# A minibinder against a bacterial cobalamin-binding protein

Let me begin with a glycine. It sat in a helix of our target, a bacterial cobalamin-binding protein, and with no side chain it left a low spot among alanines, methionines and leucines. An 87-residue helical minibinder lay across it.

Here is the target: MIFRDGILFVPEVLLAANAMKAGMALLEPILSASGVEPIATMVIGTVKGDIHDIGQKLVGMMMEGAGVEVFNLGVNTDKDEYIDALEKHDATILGMSALLTTTMPYMKVVVDELKARGIRDKYIIMVGGAPLNDEFAEHVGADAYCMDAGSAVETMKKLVAARN

And the starting binder: DFEKELKKLFKKLENSKNYEKELEKIFDKIRYHDFKDDEEFDKYEKMIEDFLISIMKKIVKNSKSSFSNLLEFLVSLNKIYLKIINQ

Structure prediction before any mutation:
């Protein structure tokens, strides 16, 4: 068992994480940059109290590769940070991730705040992370649960197409 | 011998179109092996990490679709990561 980022991990978890970080560093310089208008604009972050960023970073890169403009808020993102960024960047997609069962409930805090401000319907809301499932996504009022980074892009495309 | 078996798995991954299955075998190999001490574990962990990085660098150098192929490799790694965490 290995302790990292406030969490106790088995050694092979750290091996996978390190390989993913190295691979993302190789991917970053070859990401397509273009003057063409993006198909959508996304704000993504890991929720308040949570510091896990590996899978969330990969989702962001996959979205960029699919033509989405992505603003990644990093980790430990509270409701005001999410909403300020959504408004600042005129985004239409909100992505929230959590790896801990103790931080998952904060996703509902964010969605409820959007509802309280009367702006929930402005956004496609996608949630992801190891402890999540479709039932929890429905409970918090998200539009979709994404099991992994690959399914996130396909689900995003479907939801964007359905809105337009 | 563990090292010989591991190198066979490296070769299979290099020649595979199914990254996820071959990666899972490599991660299972290190997870379930009874290492003598931390030094032996660290040696093979580094060997695997170096190999995985070398494969990803080859994908970048040797592919006309290097973005797409590297992304597929990373998606496969992410699936393994999530399986291990959910255990």
């Amino acid at each position: 068992m290995i302790f990292r980022d406030g969490i106790l991990f088995v050694p092979e978890v750290l091996l996978a994480a390190n390989a993913m970080k190295a691979g993302m560093a190789l991917l970053e310089p070859i990401l397509s940059a273009s003057g063409v208008e993006p198909i959508a604009t996304m704000v993504i972050g890991t929720v308040k109290g949570d510091i896990h960023d590996i899978g969330q970073k990969l989702v962001g890169m996959m979205m960029e590769g699919a033509g989405v403009e992505v603003f990644n808020l990093g980790v430990n993102t509270d409701k005001d940070e999410y909403i300020d960024a959504l408004e600042k960047h005129d985004a239409t997609i909100l992505g929230m991730s959590a790896l801990l069962t103790t931080t998952m409930p904060y996703m509902k805090v964010v969605v409820d705040e959007l509802k309280a401000r009367g702006i929930r319907d402005k956004y496609i809301i996608m949630v992801g992370g190891a402890p999540l499932n479709d039932e929890f996504a429905e409970h918090v009022g998200a539009d979709a649960y994404c099991m992994d980074a690959g399914s996130a892009v396909e689900t995003m495309k479907k939801l964007v197409a359905a809105r337009n | 011998d563990f090292e010989k078996e591991l190198k066979k798995l490296f070769k299979k991954l290099e020649n595979s179109k199914n990254y996820e299955k071959e990666l899972e075998k490599i991660f299972d190999k290190i997870r379930y092996h009874d290492f003598k001490d931390d030094e032996e574990f660290d040696k093979y962990e580094k060997m695997i990490e170096d190999f995985l990085i070398s494969i990803m660098k080859k994908i970048v150098k040797n592919s006309k679709s290097s973005f797409s192929n590297l992304l597929e490799f990373l998606v496969s790694l992410n699936k393994i990561y999530l399986k291990i965490i959910n255990q």

Every structure and every effect on binding I'll describe came from computation rather than experiment. Each candidate was made from the best design so far, the baseline, and compared with it. Mutations always belong to the binder.

## Helix 4 and its partners

The first candidate carried L71M and N78Q, in helix 4. L71 had touched target M62, and N78 target M20 and L58. For this variant, predicted binding stayed about the same, and I'll keep the starting design as our baseline. M71 also reached target L27, and Q78 hydrogen-bonded to the backbone of target A149, without evident benefit.

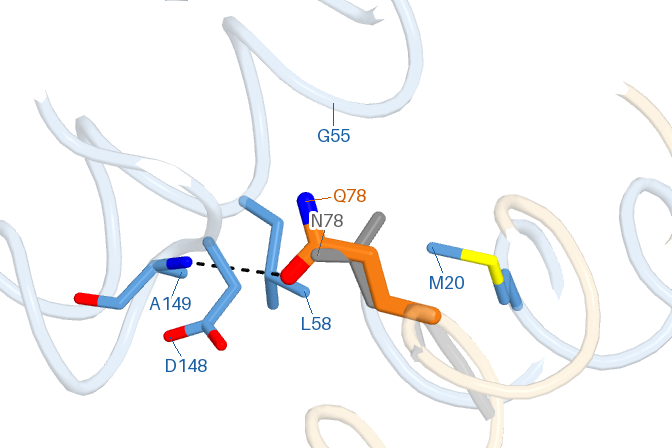
N78Q near target M20, L58, D148 and A149, with the old side chain gray, the new one orange and target residues blue. In every panel, a dashed line is a polar contact in that particular model; a bond that most other predictions lack is treated as absent in the text.

Next came F67K, L71M and K79R. F67 had rested on target L27, I30, L31 and G65, L71 on M62, and K79 on D148. As a result of these mutations, predicted affinity increased, and this became the baseline. K67 kept target I30 and L31, M71 spread to L27 and G65, and R79 formed a salt bridge with D148. Binder N78 also gained a hydrogen bond to the target's A149 backbone. Flexible methionine may have covered surface that phenylalanine vacated, though no single mutation can take the credit.

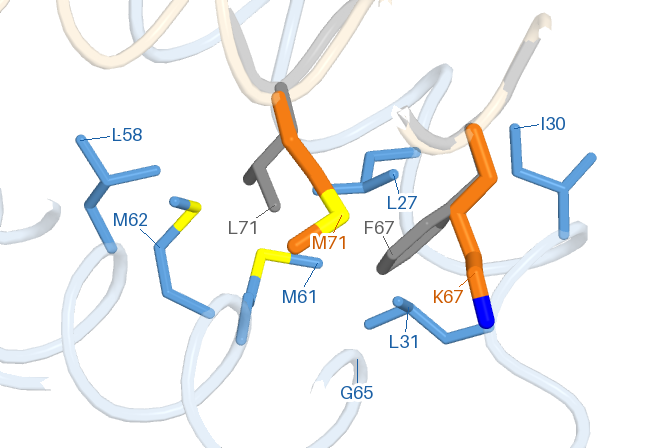
F67K and L71M near target L27, I30, L31, M62 and G65.

## Around the target's L15 and A16

E45Y, in helix 3, came with M71L and I84V. E45 had touched target L15, M71 its L27, M62 and G65, and I84 its E12 and V13. Due to these mutations, the modelled interaction was undermined. Y45 hydrogen-bonded to the target's L15 backbone and V84 kept its partners, but L71 lost G65. Perhaps branched leucine lacked methionine's reach.

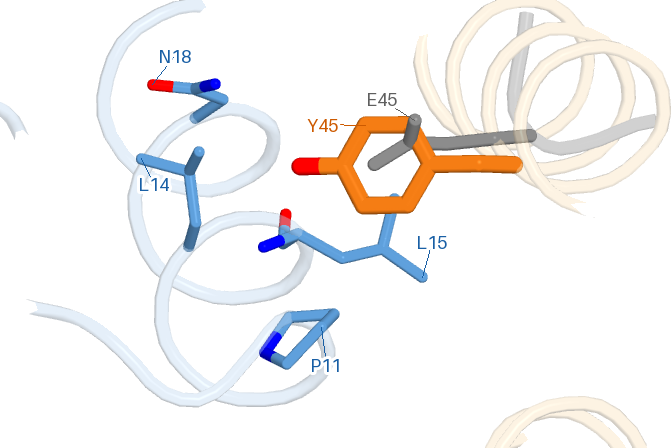
E45Y near target P11, L14, L15 and N18.

Now consider F27Y, V75F and I84Q. F27, in helix 2, had lain against target L15 and A16, V75 against M62 and G150, and I84 against E12 and V13. Bottom line: much poorer predicted binding. Y27 hydrogen-bonded to the target's A16 backbone and F75 added A149, while Q84 only grazed its partners. Crowding at 75 or lost nonpolar packing at 84 could have outweighed those additions.

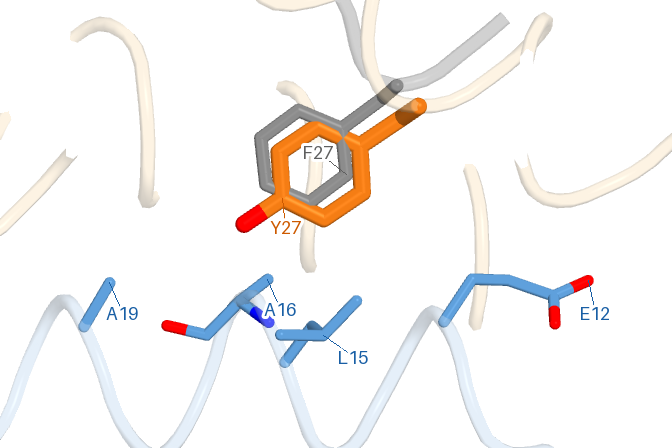
F27Y near target E12, L15, A16 and A19.

Another candidate combined E45L, M71F and Y81I. E45 had met target L15, M71 the patch around M62, and Y81, in helix 4, target V13, A16 and M20. If I had to sum up the prediction in a word, it'd be worse. L45 kept target L15, F71 traded G65 for L31 and M61, and I81 touched only A16 and A17. Binder R31 also lost its salt bridge to target E12. I suspect isoleucine could not span what the tyrosine ring had covered.

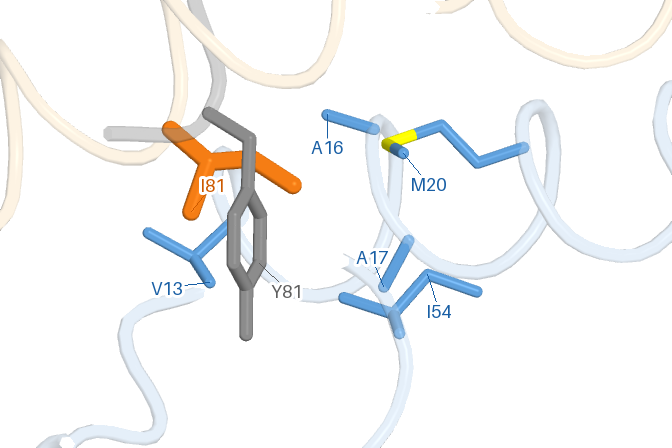
Y81I near target V13, A16, A17 and M20.

## The target's G23 and the surrounding surface

Then came M56V and L77W. M56, in helix 3, had covered target A19 and our glycine, G23, while L77 had touched target A19 and M20. For this variant, binding was predicted to deteriorate sharply. V56 shifted to target L26 and L27, W77 kept leucine's partners, and contacts rearranged elsewhere. A shorter side chain over the glycine, with a bulkier one nearby, may have reseated the binder.

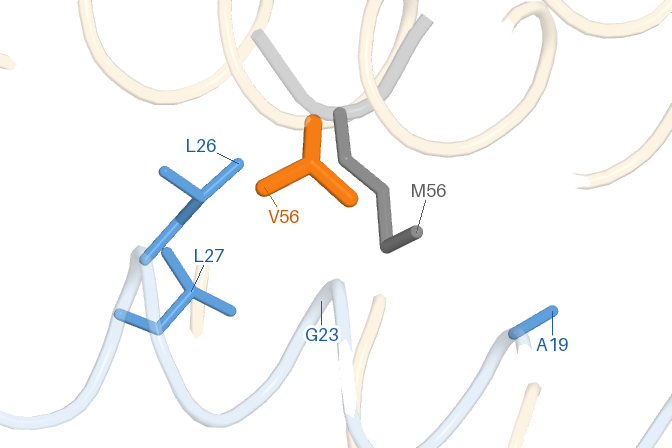
M56V near target A19, G23, L26 and L27.

F41W and M71N changed separate patches. F41 had touched target P11, and M71 target L27, M62 and G65. As a result of this pair, computed affinity decreased. W41 stayed on target P11, N71 lost G65, and binder N78 lost its hydrogen bond. A short, polar amide probably suited the greasy surface opposite 71 less well.

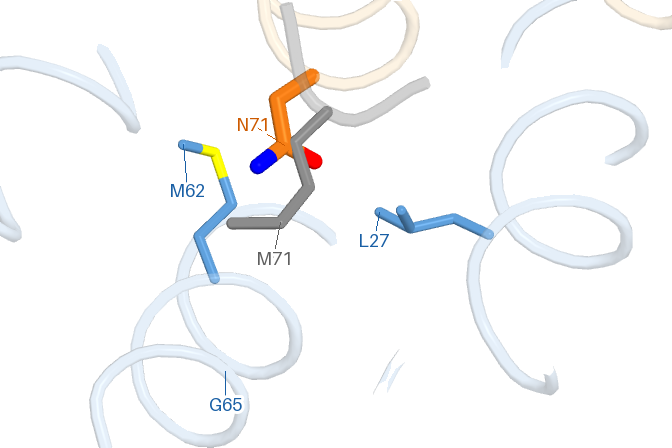
M71N near target L27, M62 and G65.

Take I53V, M56F and V75M. I53 had contacted target A22, M56 its A19 and G23, and V75 its M62 and G150. Due to this trio, the predicted interaction weakened. V53 made only glancing contact, F56 added target A22 and L26, and M75 lost G150. Farther off, binder I48 and E49 left target L15. The rigid ring might have fitted the shallow surface less comfortably than methionine.

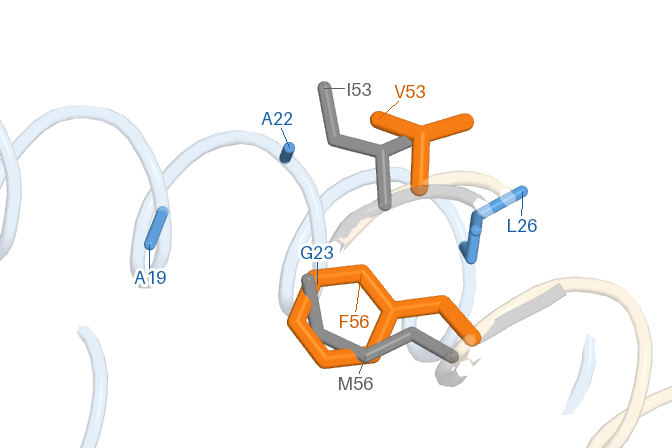
M56F and I53V near target A19, A22, G23 and L26.

E49L, L77N and Y81H followed. E49 had leaned on target L15, L77 on A19 and M20, and Y81 on V13, A16 and M20. The bottom line here was poorer expected binding. L49 added target N18 and A19, and N77 hydrogen-bonded to the A16 backbone, but neither N77 nor H81 reached target M20. Losing that hydrophobic cover plausibly cost more than the hydrogen bond returned.

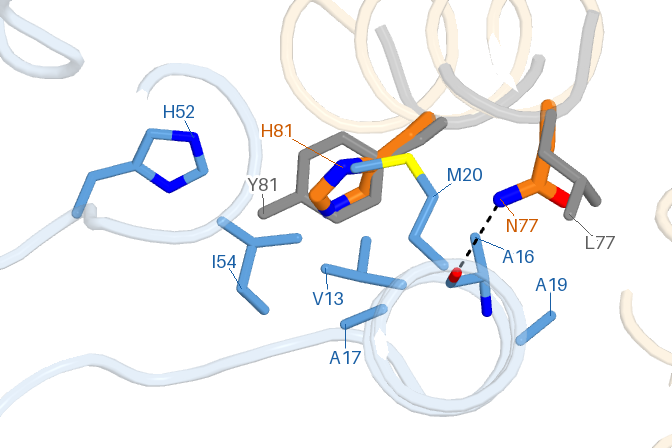
Y81H and L77N near target V13, A16, A19 and M20.

## The target's acidic residues, E12 and D148

The next candidate carried R31N, N78W and I84V. R31 had paired with target E12, N78 had touched target M20 and L58 and bonded to A149, and I84 had met E12 and V13. In a word, the prediction was worse. N31 and V84 kept their neighbors, but the salt bridge went. W78 gained target G55 and D148 while losing L58 and the hydrogen bond, suggesting that an amide fitted better than a large ring.

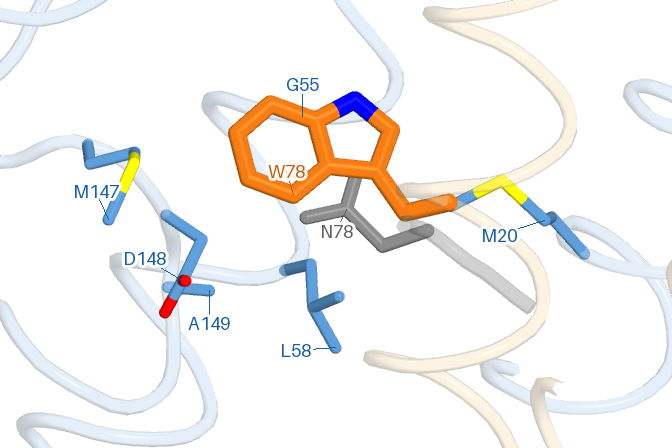
N78W near target M20, G55, L58, D148 and A149.

What about F41Y, S76A and R79K? F41 had touched target P11, S76 had no lasting target contact, and R79 had paired with target D148. For this variant, modelled binding persisted essentially unchanged, and the baseline stood. Y41 hydrogen-bonded to target E12, A76 stayed uninvolved, and the salt bridges from binder positions 31 and 79 disappeared. Either those bridges mattered little or the other changes compensated.

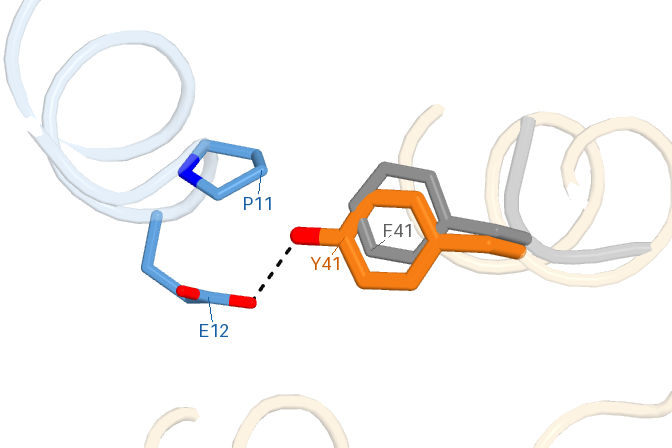
F41Y near target P11 and E12.

R31I and I48F replaced the arginine paired with target E12 and an isoleucine against target L15. As a result, predicted affinity fell. Both new residues kept those partners, but I31 could not offset the acid's charge, and binder E49 lost target L15. The missing charge or the extra bulk at 48 could have been responsible.

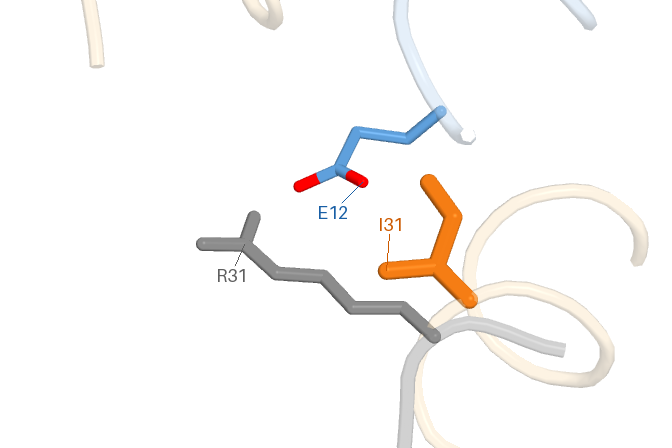
R31I near target E12.

## The middle of helix 4 and its neighbors

L74F came with N78M. L74 had nestled among target M20, G23, M24, L27 and L58, and N78 had met M20, L58 and the A149 backbone. Due to this pair, the computed interaction was severely undermined. The binder could not be placed reliably, so there were no new contacts to interpret. My guess is that phenylalanine overfilled the hollow by the glycine.

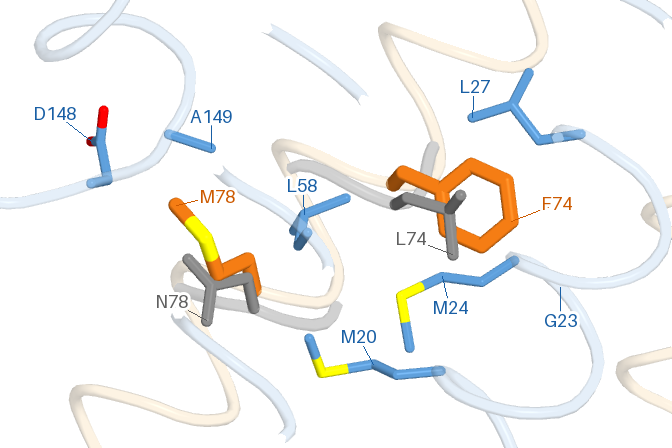
L74F and N78M near target M20, G23, M24, L27 and L58.

V75A came with N78Q. V75 had touched target M62 and G150, and N78 target M20, L58 and A149. Bottom line: improved predicted binding, and a new baseline. A75 only brushed its neighbors, while Q78 kept asparagine's contacts, hydrogen bond included, and added target D148. N78Q had been neutral alongside L71M earlier, so perhaps the smaller alanine helped the longer amide settle.

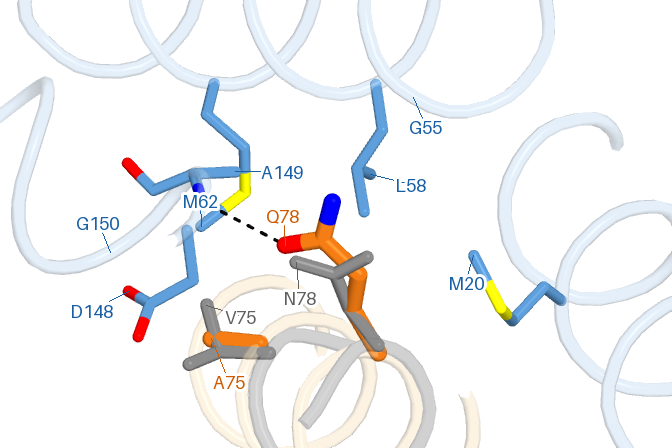
N78Q and V75A near target M20, L58, M62, D148, A149 and G150.

Then we had K67R, L74F and I85D. In this baseline, K67 touched target I30, L31 and G65, hydrogen-bonding to the G65 backbone. L74 occupied the hollow by target G23, and I85 met target V13. To sum up this prediction I'd need two words: much worse. Again no trustworthy arrangement emerged. L74F was the shared suspect, though never tested alone, and aspartate beside a valine may also have hurt.

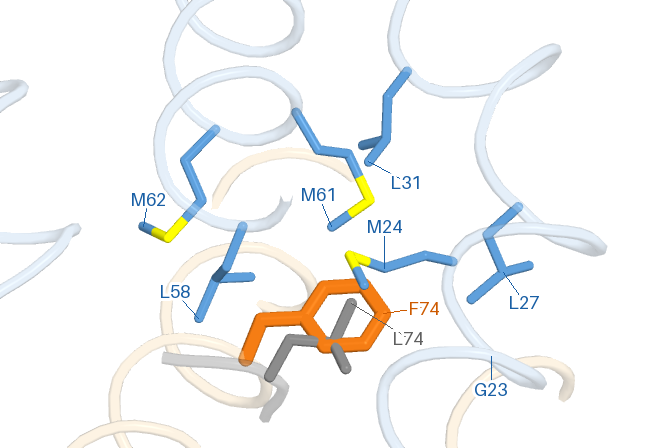
L74F near target G23, M24, L27, L58 and M62.

F27V and M56L altered helices 2 and 3. F27 had covered target L15 and A16, and M56 target A19 and G23. For this variant, binding was expected to deteriorate. V27 touched only target E12, L56 slid off A19 toward A22 and L26, and binder R79 lost its salt bridge. Both replacements may have been too short to reach the target alanines they left.

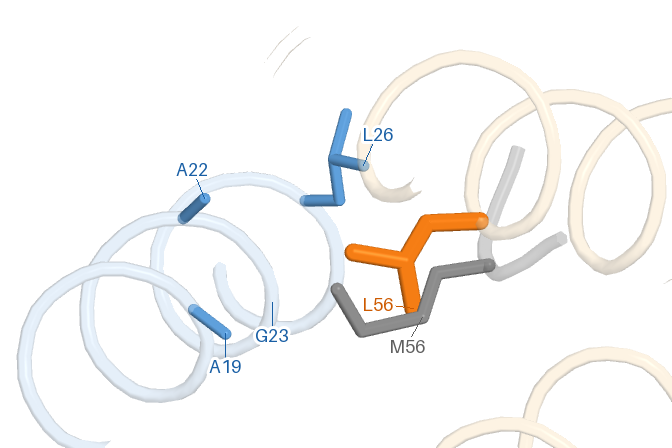
M56L near target A19, A22, G23 and L26.

## The whole interface

The best design carried F67K, L71M, V75A, N78Q and K79R, all in helix 4. Its interface was confidently modelled, and its predicted binding was far better than at the start.

Its sequence: DFEKELKKLFKKLENSKNYEKELEKIFDKIRYHDFKDDEEFDKYEKMIEDFLISIMKKIVKNSKSSKSNLMEFLASLQRIYLKIINQ

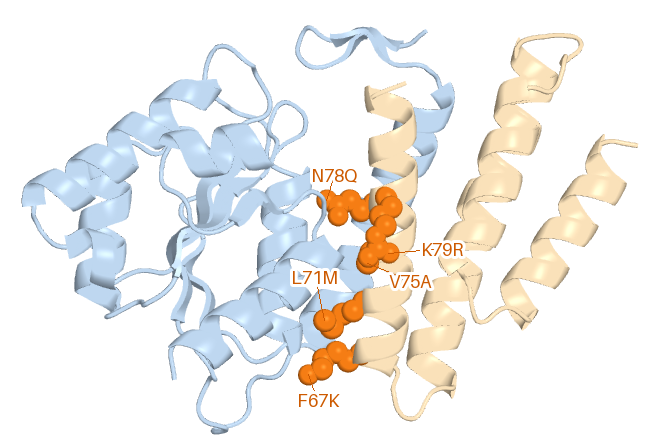
The final complex, with the target pale blue, the binder pale orange and side chains that differ from the start as orange spheres.

So what did this target want? Mutations came in groups, so these preferences are inferences. At the center, the predictions favored binder L74 and flexible M56 over the target's glycine, with L77 against target A19 and M20. They favored F27 and Y81 around target A16, nonpolar residues at 84 and 85, and methionine at 71 reaching target G65. Lysine served at 67, and a small residue at 75 went well with an amide at 78 bonded to the target's backbone. Arginines at 31 and 79 matched the target's acids, though their salt bridges looked dispensable in one candidate.

The predictions disfavored large rings at 56, 74, 75, 77 and 78, shorter side chains at 56, and asparagine at 71 or 77. Above all, they favored keeping a close hydrophobic fit over trading it for an extra hydrogen bond.